The target is a YlxR domain-containing protein from Agrococcus.

Target sequence: MNPDPLVEERAPQAHASRDQCKPGVSPVMLNSIRTCLGCRARVEPSHLVRIAAQDGQAVVDLDRRLPGRGAWVHPTQRCAERALRAIPRALRQRHLDTSPIARWAQDGLV

Starting binder sequence: QRRREFYRRVYQRAERLAREDPLLDAESVADQAENELMEAEENSEFHEELWEFLESPESDRMYRRLVRWLRRRLRRLRRAAQ

Folding the sequences together gives this model.
């Protein structure tokens, strides 16, 4: 199984060993802080959902396997809605259709 | 050369962000810096050329170079803060 080109060639969770804890420094916080595109909070990717571009549409990339640039957003209605305008810029596709994210925010989030 | 000047400003902003929070991931710093510079140009005559650049392979090469530079910079900043 060839992993996707996320940070490593494997699914990101395949390398998330809980044994990475070191005294004095959290390895997750040192190596993996992302900014939510909706609220700008700086948090671990485990608190966020990856948004990627596929066939001209912004889609939720739950498995973090889609190639290309990713945008990161809290899975809340507020953050997903606030991110809608910035997603095309973040993914460098001016005319990206963000309606799948808008529906996700309205139908699946609080 | 407007593209080079845009990306030079992206580097400057990225370095400032890295100094403010060295625990950020390099890609997050790069993405935030680019997005902020794009927002600053949203209503300018320049935005059409910037969009053409951002959709080009050249911008991907410049982005990867920026991320590599940021990884080294952030590592040094983190060690200096210890």
């Amino acid at each position: 199984m060839n992993p996707d080109p996320l940070v490593e060639e494997r699914a990101p969770q395949a390398h998330a060993s809980r044994d990475q804890c070191k005294p004095g420094v959290s390895p997750v916080m040192l190596n993996s802080i992302r900014t939510c595109l909706g609220c700008r909070a700086r948090v671990e990717p485990s608190h966020l959902v990856r948004i990627a571009a596929q066939d001209g549409q912004a889609v939720v990339d739950l498995d973090r396997r889609l190639p290309g640039r990713g945008a990161w957003v809290h899975p809340t209605q507020r953050c997903a809605e606030r991110a809608l305008r910035a997603i095309p810029r973040a993914l460098r596709q001016r005319h990206l259709d963000t309606s799948p994210i808008a529906r996700w925010a309205q139908d699946g989030l609080v | 050369q407007r593209r080079r000047e845009f990306y030079r400003r992206v580097y400057q902003r990225a370095e400032r962000l890295a100094r403010e929070d060295p625990l950020l991931d390099a890609e997050s710093v790069a993405d935030q810096a680019e997005n902020e510079l794009m927002e600053a140009e949203e209503n300018s005559e320049f935005h059409e050329e910037l969009w053409e650049f951002l959709e080009s392979p050249e911008s991907d090469r410049m982005y990867r170079r920026l991320v590599r530079w940021l990884r080294r910079r952030l590592r040094r900043l983190r060690r200096a803060a210890q």

All structures and binding outcomes described here are computational predictions, and none has been measured.

The first mutant, p.Glu34Arg, comes out behind the starting binder in the prediction. Glu34, in binder helix 2, forms salt bridges with target Arg69 and Arg92. An arginine there probably repels them, and the mutant cannot be placed reliably on the target. The starting binder remains the template, the best design so far.

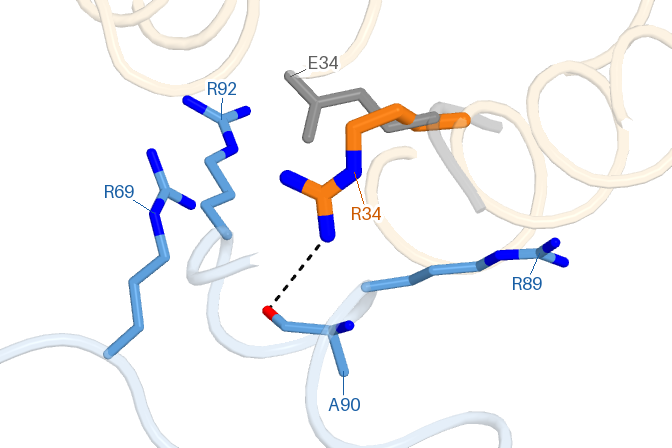
Binder edit p.Glu34Arg, with the old side chain gray, the new one orange, and target Arg69, Arg89, Ala90 and Arg92 blue. Here and below, any dashes link polar atoms that lie close in one sampled model; some don't hold up in repeat predictions, and the text doesn't count them.

Together, p.Ser28Trp and p.Glu48Phe are predicted to impair binding severely. In the template, Ser28 of helix 2 hydrogen-bonds to the backbone of target Ile33, and Glu48 of helix 3 pairs with target Arg94. No convincing complex emerges once large aromatics replace these polar residues, though either edit could be responsible.

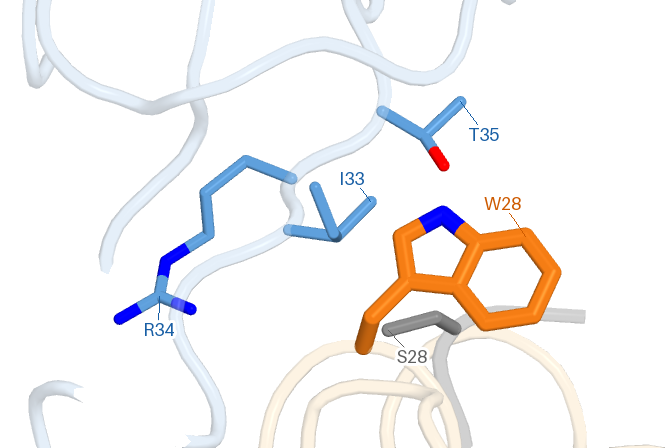
Edit p.Ser28Trp beside target Ile33, Arg34 and Thr35.

The pair p.Leu24Tyr and p.Leu54Ser is predicted to be harmless, but offers no gain and is not kept. In the binder loop, Tyr24 still rests against target Ile33, while trading target Arg42 for packing and a hydrogen bond with Thr35. Binder Ser54, in helix 3, retains contact with target Arg92. Losses elsewhere, including the hydrogen bond from binder Asn35 to target Arg89, may offset the new interactions.

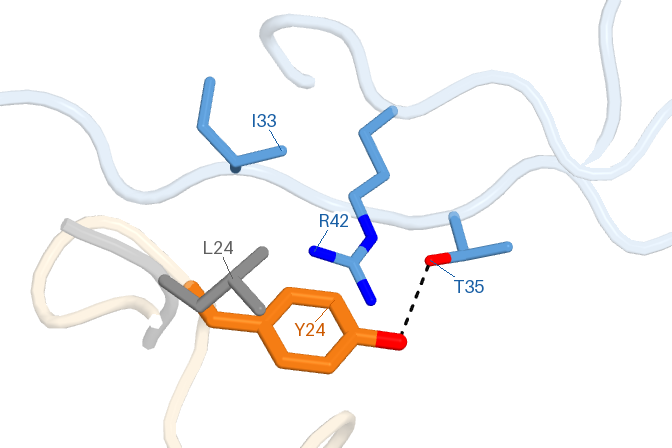
Edit p.Leu24Tyr with target Ile33, Thr35 and Arg42.

With p.Ser28Asp and p.Glu34Gln, the prediction is about level, so the template stands. Binder Asp28 lies against target Arg34 and hydrogen-bonds to Thr35, including its backbone. Binder Gln34 gives up the salt bridges for a hydrogen bond to target Arg92. The binder also moves, taking its Asp21 away from target Arg42, so gains and losses may cancel.

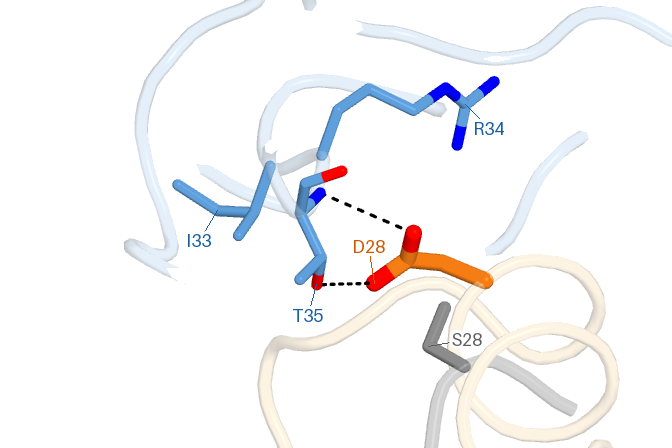
Edit p.Ser28Asp near target Ile33, Arg34 and Thr35.

A mutant carrying p.Glu34Phe and p.Trp51Tyr comes out far behind in the prediction. Template Trp51, in helix 3, lies against target Arg89, Arg92, Gln93 and Arg94. The smaller tyrosine ring may cover this patch less well, while phenylalanine cannot form the salt bridges of binder Glu34. The mutant has no well-defined binding mode.

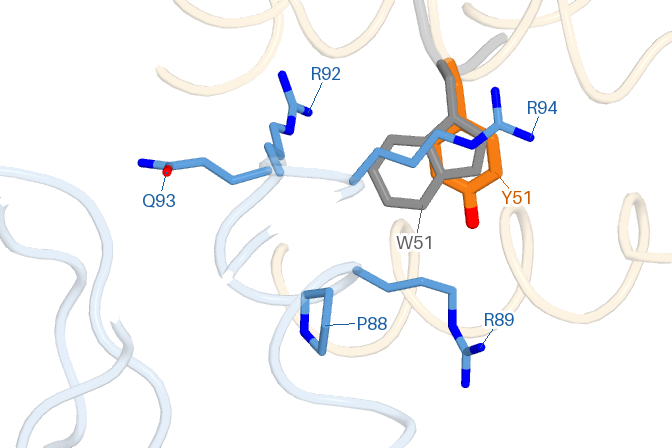
Edit p.Trp51Tyr laid onto the template's pose, with target Pro88, Arg89, Arg92, Gln93 and Arg94.

Combining p.Ser28Lys with p.Tyr63Phe is predicted to be harmful. Lysine replaces the serine that bonds to target Ile33 and brings positive charge near target Arg34. Binder Tyr63, which leans on target Arg69 from helix 4, loses its hydroxyl. Repulsion is a plausible cause, but the mutant's placement is uncertain and the edits are not separated.

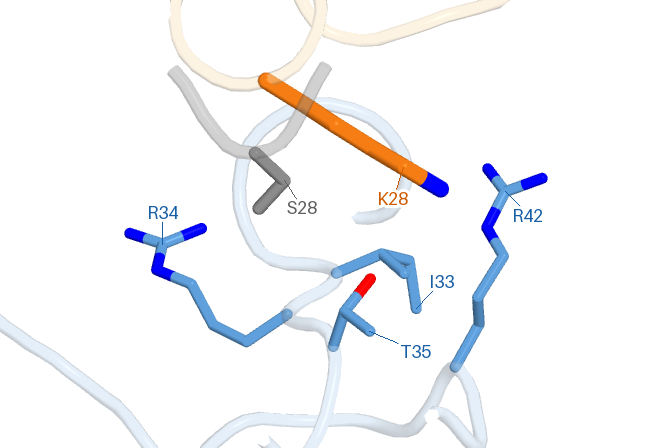
Edit p.Ser28Lys among target Ile33, Arg34, Thr35 and Arg42.

The edits p.Leu17Trp and p.Glu34Tyr are jointly predicted to impair binding. Leu17, in binder helix 1, only grazes target Arg42, whereas binder Glu34 engages target Arg69 and Arg92. A rigid ring may fit poorly at either site, but there is no dependable model of the complex to show which.

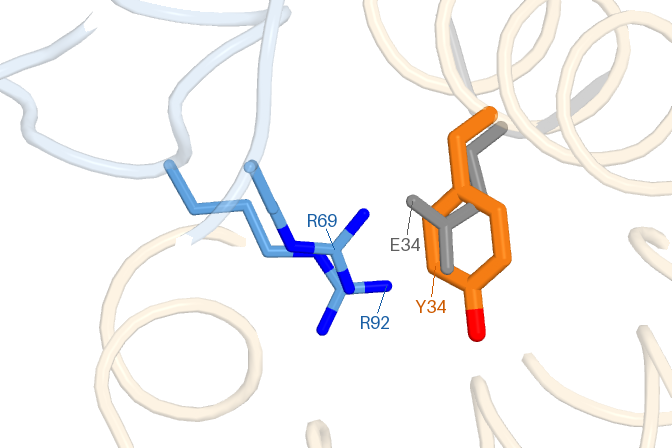
Edit p.Glu34Tyr superimposed on the template's pose, with target Arg69 and Arg92.

Introducing p.Glu39Gln and p.Glu55Trp puts the binder behind in the prediction. In the template, Glu39 of helix 2 forms a salt bridge with target Arg40, and Glu55 of helix 3 hydrogen-bonds to the backbone of target Arg94. The mutant's position is unresolved, perhaps because it offers less negative charge to an arginine-rich surface.

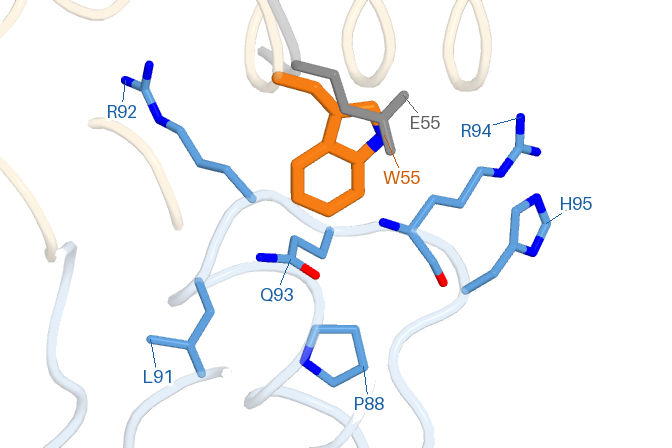
Edit p.Glu55Trp laid onto the template's pose, with target residues including Arg92, Gln93, Arg94 and His95.

For p.Asp25Trp with p.Asn35Glu, the predicted harm is large. Binder loop residue Asp25 makes a backbone-to-backbone hydrogen bond with target Ile33 and a salt bridge with target Arg34, while binder Asn35, in helix 2, hydrogen-bonds to target Arg89. Tryptophan may disrupt the loop's anchorage, although without a reliable pose the glutamate cannot be cleared.

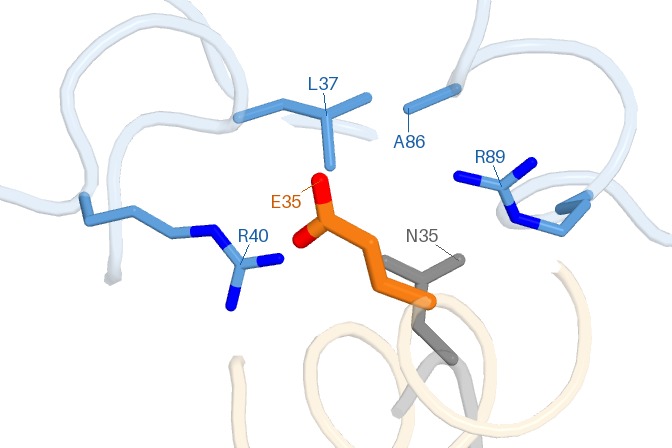
Edit p.Asn35Glu placed on the template's pose, near target Leu37, Arg40, Ala86 and Arg89.

The mutant with p.Glu34Lys and p.Glu55Asp falls far behind in the prediction and settles into no clear orientation. Like the earlier arginine, lysine reverses the charge facing target Arg69 and Arg92. Aspartate keeps the charge at binder position 55 but may be too short to reach the backbone of target Arg94.

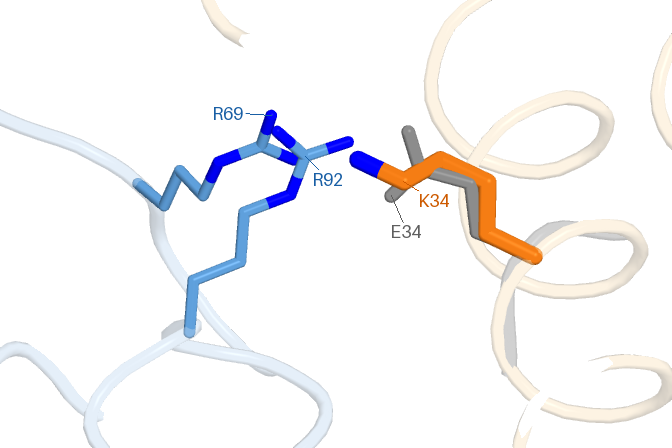
Edit p.Glu34Lys overlaid on the template's pose, with target Arg69 and Arg92.

Pairing p.Glu36Phe with p.Glu55Trp is predicted to be very harmful. Aromatics replace the helix 2 glutamate that pairs with target Arg40 and the helix 3 glutamate that bonds to target Arg94, and no trustworthy complex results. Both mutants containing binder Trp55 fare poorly, but each also loses another acid, so the tryptophan's share is unknown.

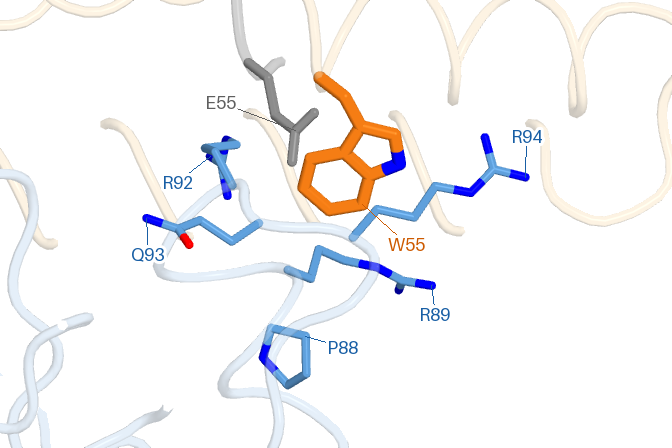
Edit p.Glu55Trp with target Pro88, Arg89, Arg92, Gln93 and Arg94.

Making p.Glu34Met and p.His47Gly leaves predicted binding about unchanged, and neither is retained. In a shifted pose, binder Met34 rests on target Arg92 without salt bridges, and Gly47 in helix 3 loses the histidine's hydrogen bond to target Arg94. Those interactions therefore seem dispensable. Like glutamine, methionine may be tolerated at position 34 because it is flexible and uncharged.

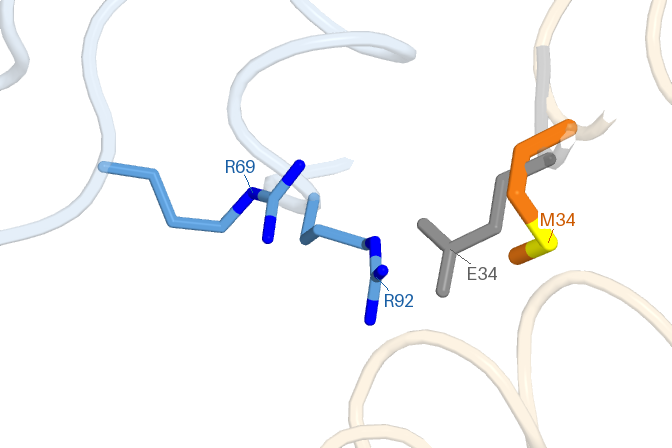
Edit p.Glu34Met next to target Arg69 and Arg92.

On its own, p.Ser28Gln is predicted to improve binding greatly, and this mutant becomes the template. Where serine bonds to the backbone of target Ile33, glutamine reaches that of Thr35 and lies along target Arg34 and Thr35. The binder shifts, its Asn35 switching from target Arg89 to Arg92 and its Met38 gaining contact with that same arginine. A long, neutral, polar side chain seems to suit this target strand. Aspartate makes similar contacts without a net gain, possibly because it comes with p.Glu34Gln.

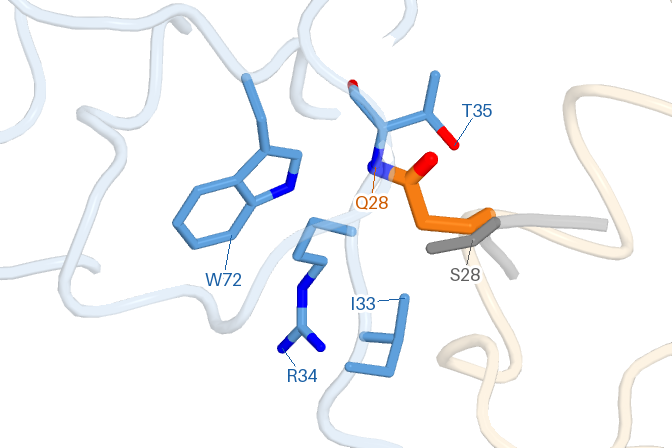
Edit p.Ser28Gln with target Ile33, Arg34, Thr35 and Trp72.

Adding p.Leu24Met and p.Gln32Asp puts the mutant far ahead in the prediction, and both are carried forward. Binder Met24 keeps the contact with target Ile33 and also reaches Arg42. In helix 2, binder Gln32 scarcely meets target Arg42, whereas Asp32 hydrogen-bonds to target Thr35 and forms a salt bridge with Arg40. As the pose adjusts, binder Asp25 meets target Ser32 and binder Trp51 meets target Gln93. Both packing and charge pairing may contribute.

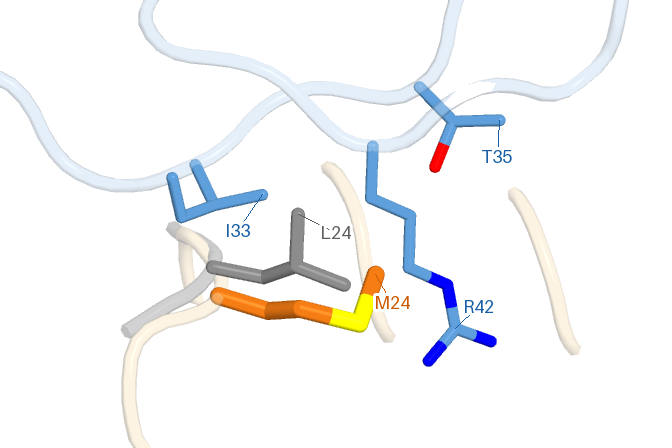
Edit p.Leu24Met, with the old binder laid onto the new pose, near target Ile33, Thr35 and Arg42.

The combination of p.Asp21Asn and p.Leu54Met is predicted to be helpful and enters the template. Binder loop residue 21 loses its salt bridge with target Arg42, and Met54 contacts target Arg92 as leucine does, so the edited sites do not explain the gain. It may come from the accompanying shift, in which binder Asp32 pairs with target Arg42, binder Glu39 rests on target Arg89, and binder His47 hydrogen-bonds to target Arg94.

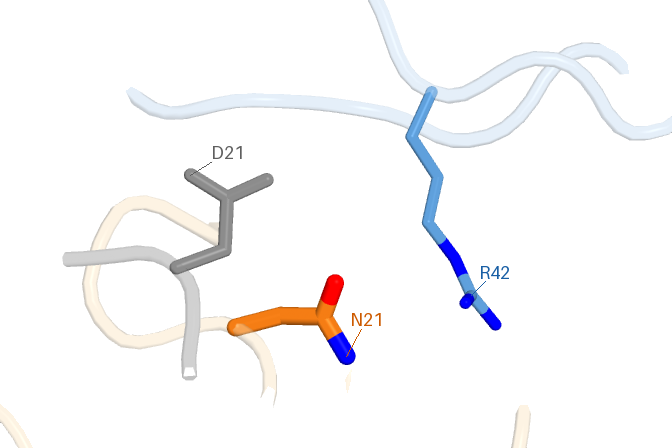
Edit p.Asp21Asn beside target Arg42.

With p.Asp25Glu and p.Trp51Tyr, binding is predicted to be greatly impaired, and the template is kept. Binder Glu25 touches target Asn31 but loses the backbone bond to Ile33, the packing against Ser32 and the salt bridge with Arg34. Binder Leu23 also loses its backbone bond to target Ile33. Binder Tyr51 holds target Arg89 and Arg94 but not Arg92 or Gln93. Both edits are chemically conservative, which suggests that exact size matters at one or both sites.

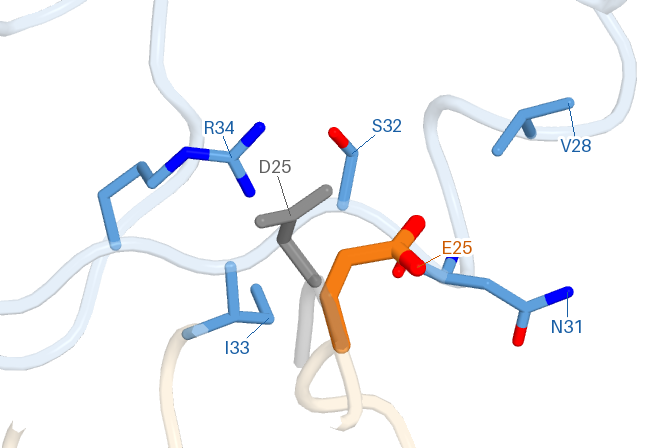
Edit p.Asp25Glu with target Val28, Asn31, Ser32, Ile33 and Arg34.

A mutant bearing p.Asn21Gln and p.Asn35Phe comes out about even in the prediction and is not adopted. Binder residue 21 goes from brushing target Arg42 to having no lasting contact. Binder Phe35 exchanges a hydrogen bond to target Arg92 for packing against target Leu37, Ala86, Arg89 and Ala90. The repositioned binder also gains salt bridges from Glu36 to target Arg40 and from Glu42 to target Arg89, so added contacts alone do not ensure a better prediction.

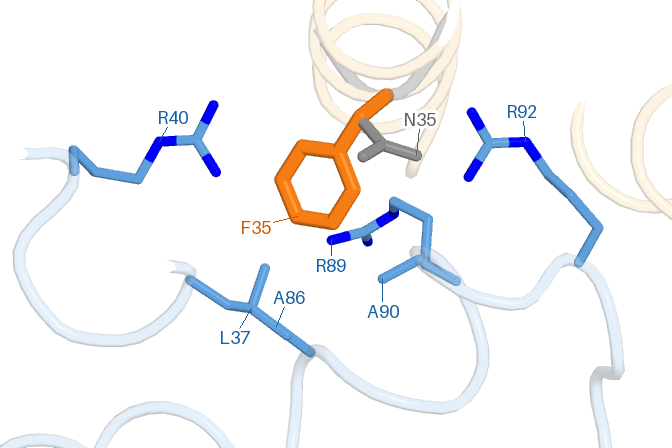
Edit p.Asn35Phe, with the old binder laid onto the new pose, among target Leu37, Arg40, Ala86, Arg89, Ala90 and Arg92.

The best design overall carries p.Asp21Asn, p.Leu24Met, p.Ser28Gln, p.Gln32Asp and p.Leu54Met. It comes out far ahead of the starting binder in the prediction, with a confidently modelled interface.

Final binder sequence: QRRREFYRRVYQRAERLARENPLMDAEQVADDAENELMEAEENSEFHEELWEFMESPESDRMYRRLVRWLRRRLRRLRRAAQ

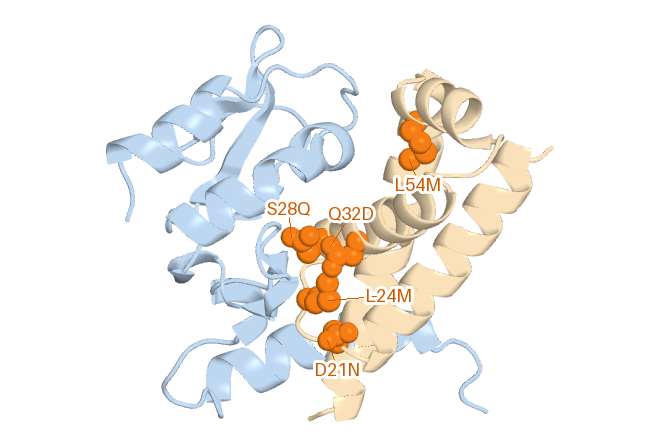
The whole final complex, with the target pale blue, the binder pale orange, and side chains that differ from the start as orange spheres.

The predictions favor a binder that meets this target's arginines with acids and broad packing surfaces, and hydrogen-bonds along the target segment from Ile33 to Thr35. There, the clearest preference is glutamine at binder position 28, supported by Asp25, the Leu23 backbone, and the jointly introduced Met24 and Asp32. Around target Arg89 to Arg94, the favored binder packs with Trp51, Met38 and Met54 and makes polar contacts through Glu48 and Glu55, while its Asp31, Glu34 and Tyr63 face target Arg69. Binder position 34 appears to accept either glutamate or a flexible neutral residue, and positions 21, 35, 47 and 54 show some latitude.

The predictions disfavor positive charge at binder position 34. On the less direct evidence of paired edits, they also argue against lysine or tryptophan at position 28, aromatics in place of interface acids, and even conservative replacement of Asp25 and Trp51.